Biochemist: Which surface does this nanobody cover on its target, a bacterial DUF4123 domain-containing protein? Here are the sequences, each numbered sequentially rather than by an antibody scheme.

Target: MHDAVERVLWSAGSQSQSKVFVILDSARDDIIYPRLAESDAQKGSLLIGDQARELAAVAPYLVELDQEDPFTQWLLDQGWGKSWGIFAESEATFIELRHHLRSFLRVGDENGKTLFFRYYDPRVIRVFFPICDSAQLRTMFGPVKQYFVEGEEGKTLIQYSMRDNKLVQNIIQL

Starting nanobody: QVQLVESGGGLVQVGGSLRLSCVVSGSISFIILMGWYRQAPGKRREMVADIDSLGLTSYAGSVKGRFTISRDNAKKTSYLQMNNVKPEDTGVYYCRLISESLYWGQGTQVTVSS

Predicted complex (target, then binder):
Amino acid sequence: MHDAVERVLWSAGSQSQSKVFVILDSARDDIIYPRLAESDAQKGSLLIGDQARELAAVAPYLVELDQEDPFTQWLLDQGWGKSWGIFAESEATFIELRHHLRSFLRVGDENGKTLFFRYYDPRVIRVFFPICDSAQLRTMFGPVKQYFVEGEEGKTLIQYSMRDNKLVQNIIQL
Amino acid sequence: QVQLVESGGGLVQVGGSLRLSCVVSGSISFIILMGWYRQAPGKRREMVADIDSLGLTSYAGSVKGRFTISRDNAKKTSYLQMNNVKPEDTGVYYCRLISESLYWGQGTQVTVSS
């Protein structure tokens, strides 16, 4: 049980209408999609149309988390440190946040080729955020107040936020 | 239509090296994730390594430091370089591609002998 992670995730929004979400990467482990599918949590694939159907078992999912939900406890117990996803705090509705999080799944490279951006992988976002300029930060955050990301092997929790158009990073030892 | 063809499997001595290849045929728009999985006798299929569209790699703990995944975009090929192989590395190795759909190769046998 990861009481320290849980306290950080839900203490951040204690004085606001913020909710806690996970962007959960079903591709990381075969046990993820079945457990998510059977849960009562509000959830939705970040993919749409035929792609969402074809890739359902390996898609990134937005999931609204309730601190006391068995799904949340299972996720933290089984997934922390295994690069299953990243967490977000936002006052946006589920639909608004899903729209935002979908808006940068595809990016262009320097040759104009479309690339799929797996920002919801902790290993990707830890490399990407430190090199973002202010415009990229505004794009990534949008309605997101904070991102919460596991450090290497789950030994730390990294809080990312934006202040004065700059990245703010706070590292918590677990 | 998209097909994945693995090659390079076979018999290799403990401590030896082997290089697996996975060639993607057909048209794909983009790659979400490309990886290698293996299934040992009596075990479930497990991830070995993967590489994303930005070139970031990850490895199962049991192979980290010994195996290297790479790809050649021009040849639409992924490679798994297996060094210092152990008996535990024996199994059928499958290439997996997440793109417009989920694609699996047919698998290639790797057998590590003493």

Structural biologist: It covers a patch of helix, strand and loop, where the target's hydrophobic L55, V58, L115, F116, F117 and V124 lie among its arginines R28, R106, R118 and R123. Every structure and effect on binding we discuss comes from computation, not experiment. Each design is built on the best so far, the incumbent, and compared with it.

Biochemist: What happens with I32W/S58F/I98L/S101N in the binder?

Structural biologist: It ranks far lower, and the model cannot place it reliably. In the starting design, I32 in CDR1 rests on the target's F116, S58 in CDR2 hydrogen-bonds to R28 and R123, and I98 in CDR3 lies against L55 and V58. Crowding or lost hydrogen bonds could be responsible, but no mutation can be singled out.

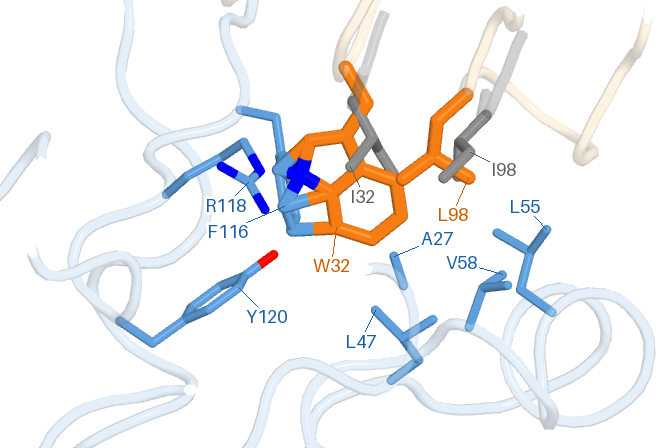
I32W and I98L near the target's L55, V58 and F116, with old side chains gray, new ones orange and target residues blue. The close-ups each come from a single predicted structure, whose polar contacts are dashed; the text counts only contacts that most of the models share.

Biochemist: And F30L/L56P/S58M/I98N?

Structural biologist: The calculation strongly disfavors it, again without a dependable binding mode. The binder's F30, in CDR1, lies against the target's R106 and F116, and its L56, in CDR2, against V124. Proline restricts the backbone, methionine lacks serine's hydroxyl, and asparagine is polar for a hydrophobic site. Any of these might contribute.

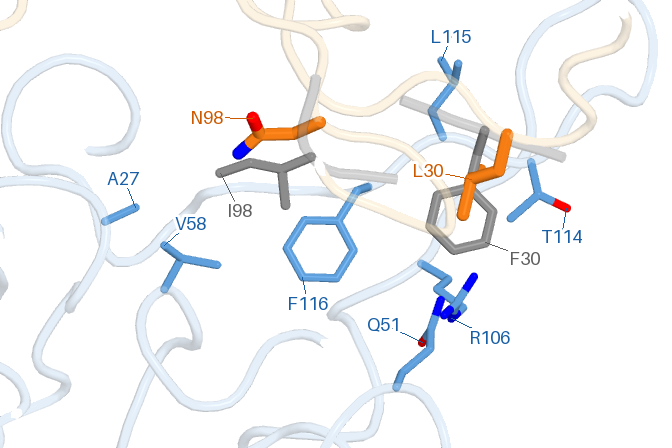
F30L and I98N, with the target's V58, R106 and F116.

Biochemist: How about L54F, in CDR2?

Structural biologist: It ranks higher and becomes the incumbent. Leucine touches the target's F117, while phenylalanine reaches both F117 and L115. The broader ring probably covers this hydrophobic patch more fully.

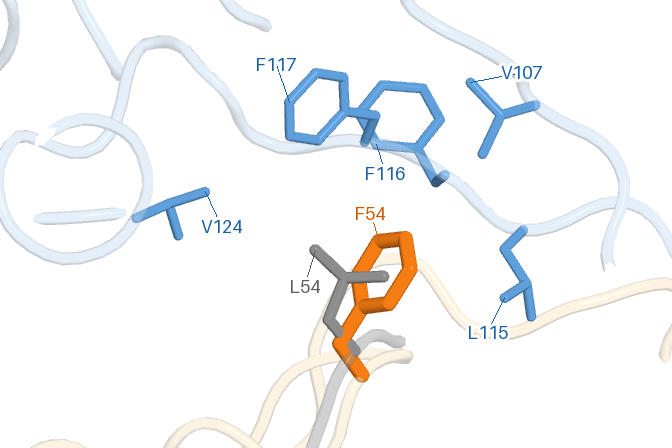
L54F beside the target's V107, L115 and F117.

Biochemist: What does F54Y do there?

Structural biologist: That comes out behind in the prediction, so F54 stays. Tyrosine meets the same target residues, L115 and F117, so the contacts don't explain the difference. Perhaps its hydroxyl sheds water without finding a partner.

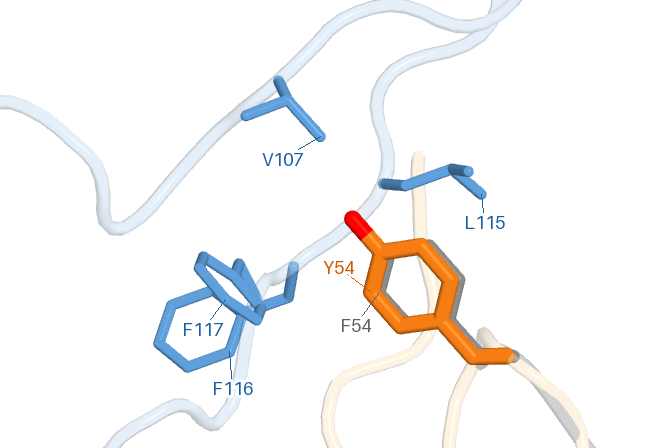
F54Y beside the target's V107, L115 and F117.

Biochemist: What about I32W/S53F/L56Y/E100V?

Structural biologist: It falls far behind in the prediction, with no trustworthy placement. In the incumbent, S53 in CDR2 touches the target's L115 and hydrogen-bonds to the backbone of F116, which phenylalanine's side chain cannot do. Aromatic rings also replace the binder's I32 and L56, while E100 in CDR3 is only marginally involved. The combined bulk may simply not fit.

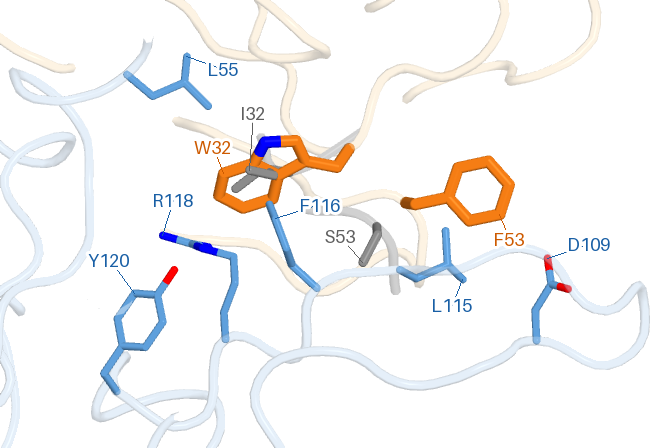
I32W and S53F near the target's L115, F116 and R118.

Biochemist: And L33T/S53Y/S58R/L102I?

Structural biologist: This ranks much lower, and its position on the target is uncertain. The binder's L33, in CDR1, normally leans on the target's R118, and its L102, in CDR3, just brushes L55 and V58. Tyrosine may crowd position 53, and arginine at 58 would bring positive charge toward the target's R123, but these effects can't be separated.

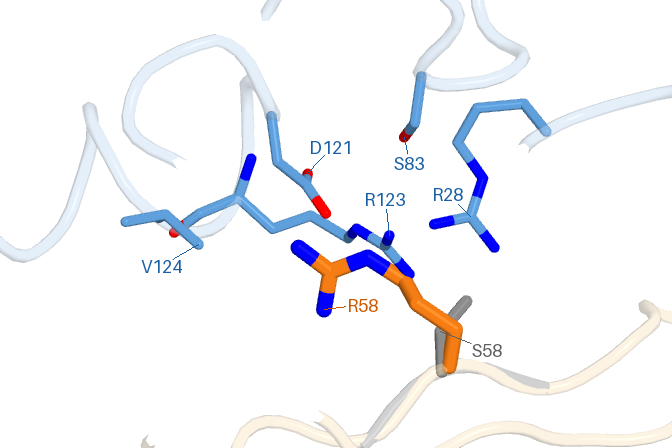
S58R, with the variant laid onto the earlier design's pose, near the target's R28, D121 and R123.

Biochemist: How does D50L, in CDR2, fare?

Structural biologist: It is disfavored by the calculation. The aspartate forms a salt bridge with the target's R28. With leucine, the nanobody docks differently, and position 50 meets the target's I95, E96 and H99 instead. That suggests the charge pair helps set the original orientation.

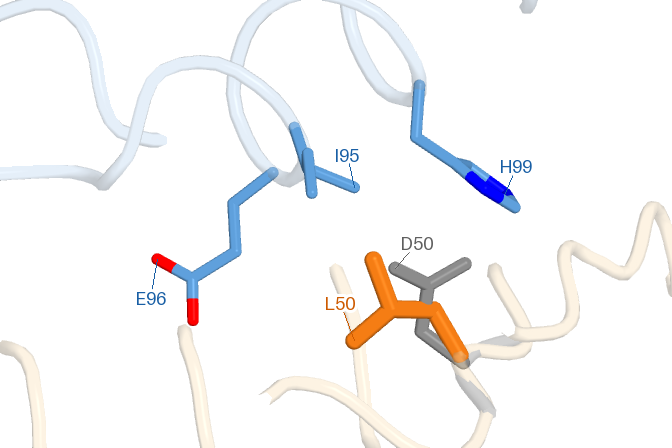
D50L, with the old binder laid onto the new pose, beside the target's I95, E96 and H99.

Biochemist: What of S29Y, in CDR1?

Structural biologist: The ranking is essentially unchanged, and the incumbent stays. Neither serine nor tyrosine makes a lasting contact, so the ring seems to have little to bury. Elsewhere, the binder's L56 loses touch with the target's R123, at no evident cost.

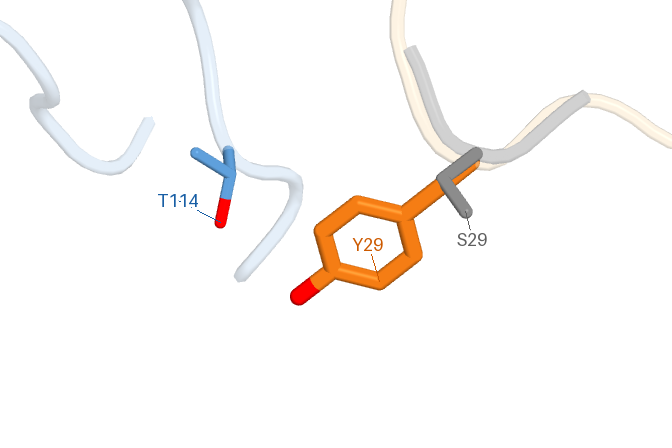
S29Y, with the target's T114.

Biochemist: And E100D, in CDR3?

Structural biologist: It comes out about level in the prediction and isn't kept. Both acids only graze the target's Q51, E54 and L55. Shortening a peripheral side chain while keeping its charge apparently matters little.

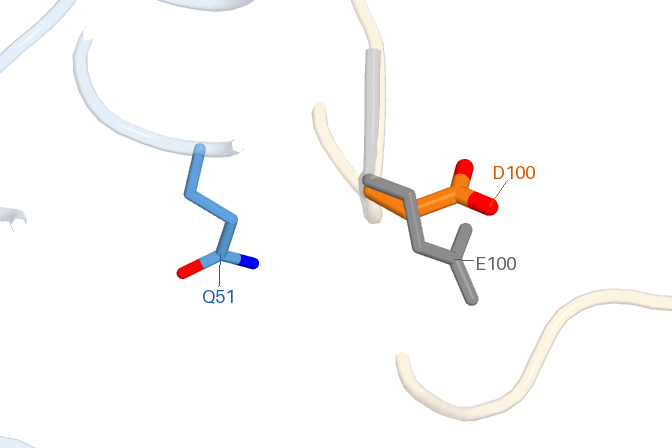
E100D, with the target's Q51.

Biochemist: What about its neighbor, S101K?

Structural biologist: The calculation favors it, making it the new incumbent. Serine hydrogen-bonds to the target's E54, whereas lysine lies against that residue. Positive charge near a glutamate plausibly helps, though the model shows no salt bridge.

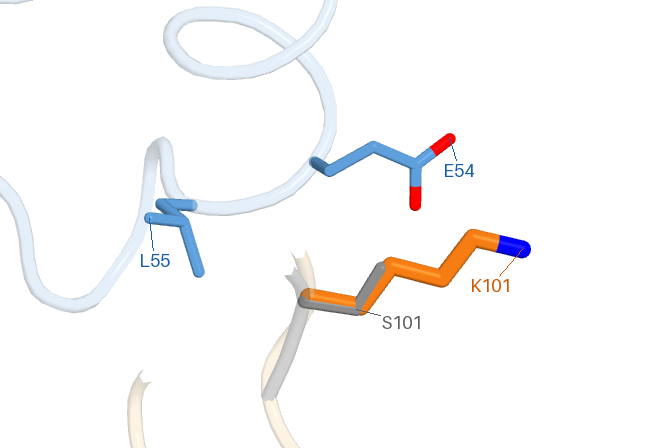
S101K beside the target's E54 and L55.

Biochemist: Back in CDR2, how does S53A do?

Structural biologist: It ranks lower, so the incumbent keeps serine. Alanine still touches the target's L115 but has no hydroxyl for the backbone of F116. Losing that hydrogen bond is the likely cost in this setting.

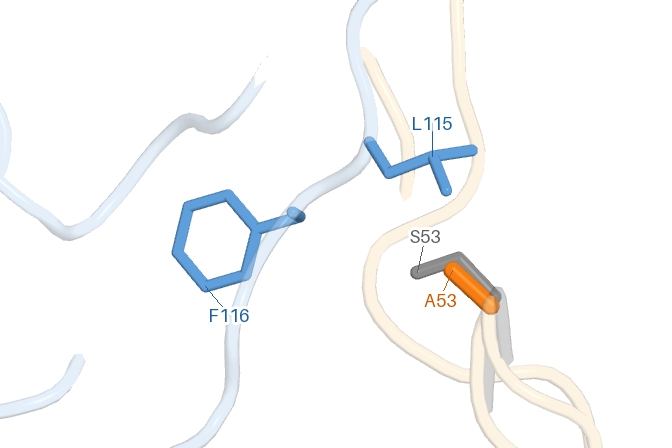
S53A beside the target's L115 and F116.

Biochemist: And I32L, in CDR1?

Structural biologist: It is heavily disfavored by the calculation. Leucine keeps the contact with the target's F116 and adds R118, so the contacts alone give no explanation. Isoleucine branches closer to the backbone, and that shape may suit the loop or the site better.

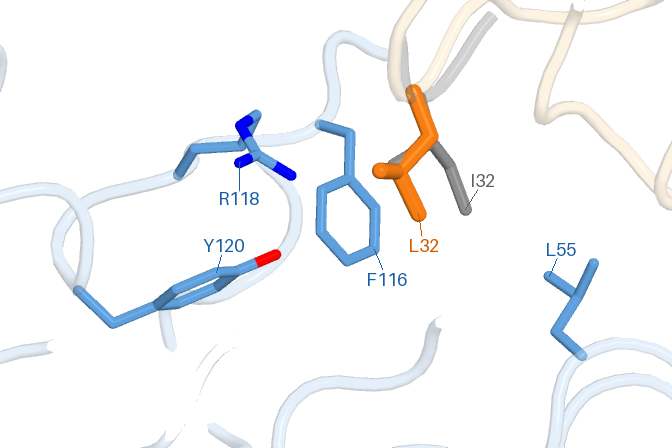
I32L near the target's F116, R118 and Y120.

Biochemist: What happens with I32L/S53N/F54N/S58T?

Structural biologist: It comes out behind the incumbent in the prediction, though by less than I32L alone. The binder's N53 keeps the backbone hydrogen bond to F116, and T58 keeps those to R28 and R123. But N54 gives up phenylalanine's contacts with the target's V107, L115 and F117. The binder's D52 gains a salt bridge to R118, while its L33 and L56 lose R118 and V124, respectively. Hydrophobic contact seems to be traded for polar contact, with each mutation's share unclear.

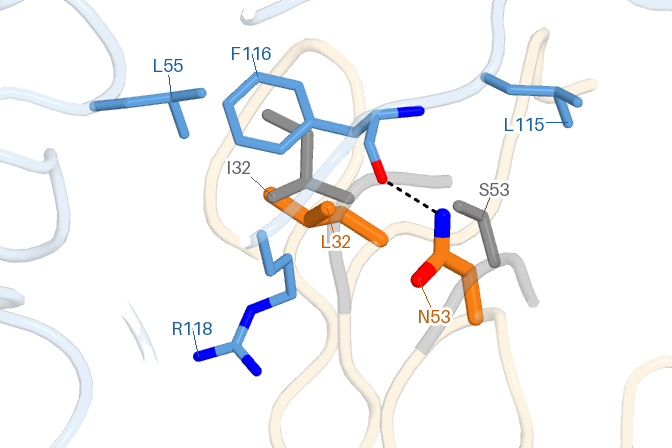
I32L and S53N near the target's L115, F116 and R118.

Biochemist: How about R96V, at the base of CDR3?

Structural biologist: That ranks far lower. The arginine hydrogen-bonds to the backbone of the target's A27, while valine makes no stable contact. The effect spreads: the binder's S53 loses its hydrogen bond, and F54 loses the target's V107 and F117. New contacts, from the binder's F30 to F116 and D52 to R118, evidently don't compensate. R96 may help seat the whole binding face.

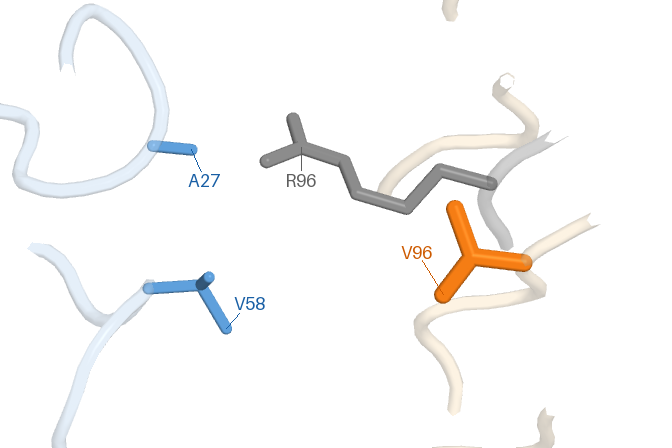
R96V, with the target's A27 and V58.

Biochemist: And F30E/I31R/S53A/Y59T?

Structural biologist: It comes out ahead in the prediction and becomes the incumbent. By this stage the binder's F30 only skims the target's Q51, whereas E30 hydrogen-bonds to Q51 and forms a salt bridge with R106. The binder's S99 also gains a backbone hydrogen bond to Q51. Position 31 in CDR1 still only brushes F116, and T59 in CDR2 just reaches R123, where tyrosine had no regular contact. A53 again loses the bond to F116. Since S53A alone ranks lower, the other mutations presumably offset it. E30 is an appealing explanation, but it is never tested alone.

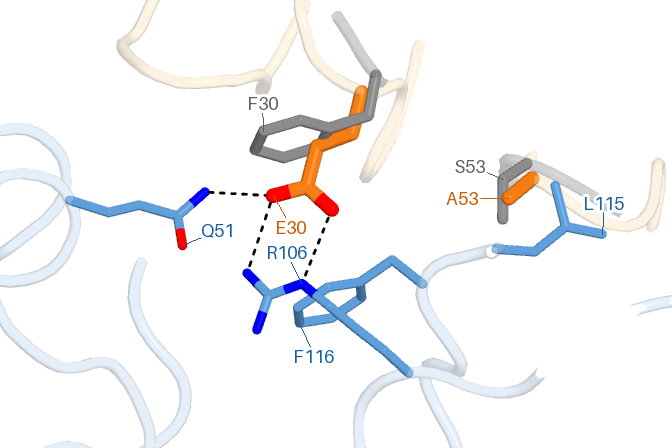
F30E and S53A near the target's Q51, R106, L115 and F116.

Biochemist: Which design is best overall?

Structural biologist: That last one, carrying F30E/I31R/S53A/L54F/Y59T/S101K. It ranks far higher than the start, and its interface is predicted with confidence, though real binding remains unknown.

Final nanobody: QVQLVESGGGLVQVGGSLRLSCVVSGSISERILMGWYRQAPGKRREMVADIDAFGLTSTAGSVKGRFTISRDNAKKTSYLQMNNVKPEDTGVYYCRLISEKLYWGQGTQVTVSS

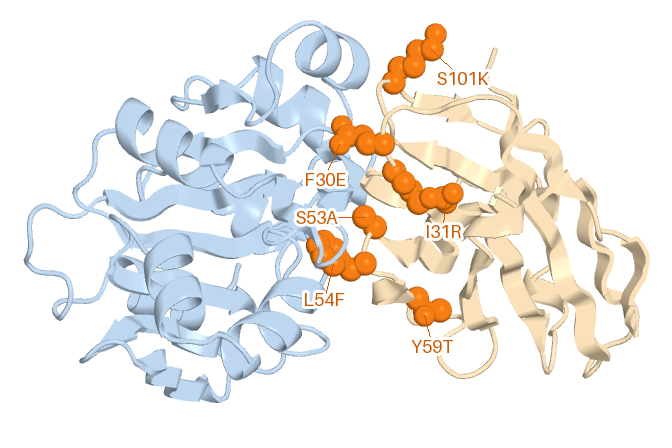
The final complex, with the target pale blue, the binder pale orange and side chains that differ from the start as orange spheres.

Biochemist: So what does this target want from a binder?

Structural biologist: The predictions favor well-fitted hydrophobic side chains, with charges complementing the residues around them. On the binder, that means phenylalanine at 54 against V107, L115 and F117, and isoleucine at 32 against F116. L33, L56 and I98 supply further nonpolar contact with R118, V124 and the L55 and V58 patch, though none is varied alone.

Among the binder's polar positions, they favor aspartate at 50 for R28, arginine at 96, and lysine at 101 beside E54. The best model also pairs the binder's E30 with Q51 and R106, its S58 with R123, and its framework R44 with D29. Position 53 appears to suit a small residue, with serine ahead of alanine in the direct comparison.

They argue against leucine at 32, tyrosine at 54, and hydrophobic replacements for D50 or R96. Combinations placing large side chains at 53 or 58 also fare badly, although the cause isn't isolated. The mutations tried at the binder's peripheral positions 29 and 100 make little predicted difference.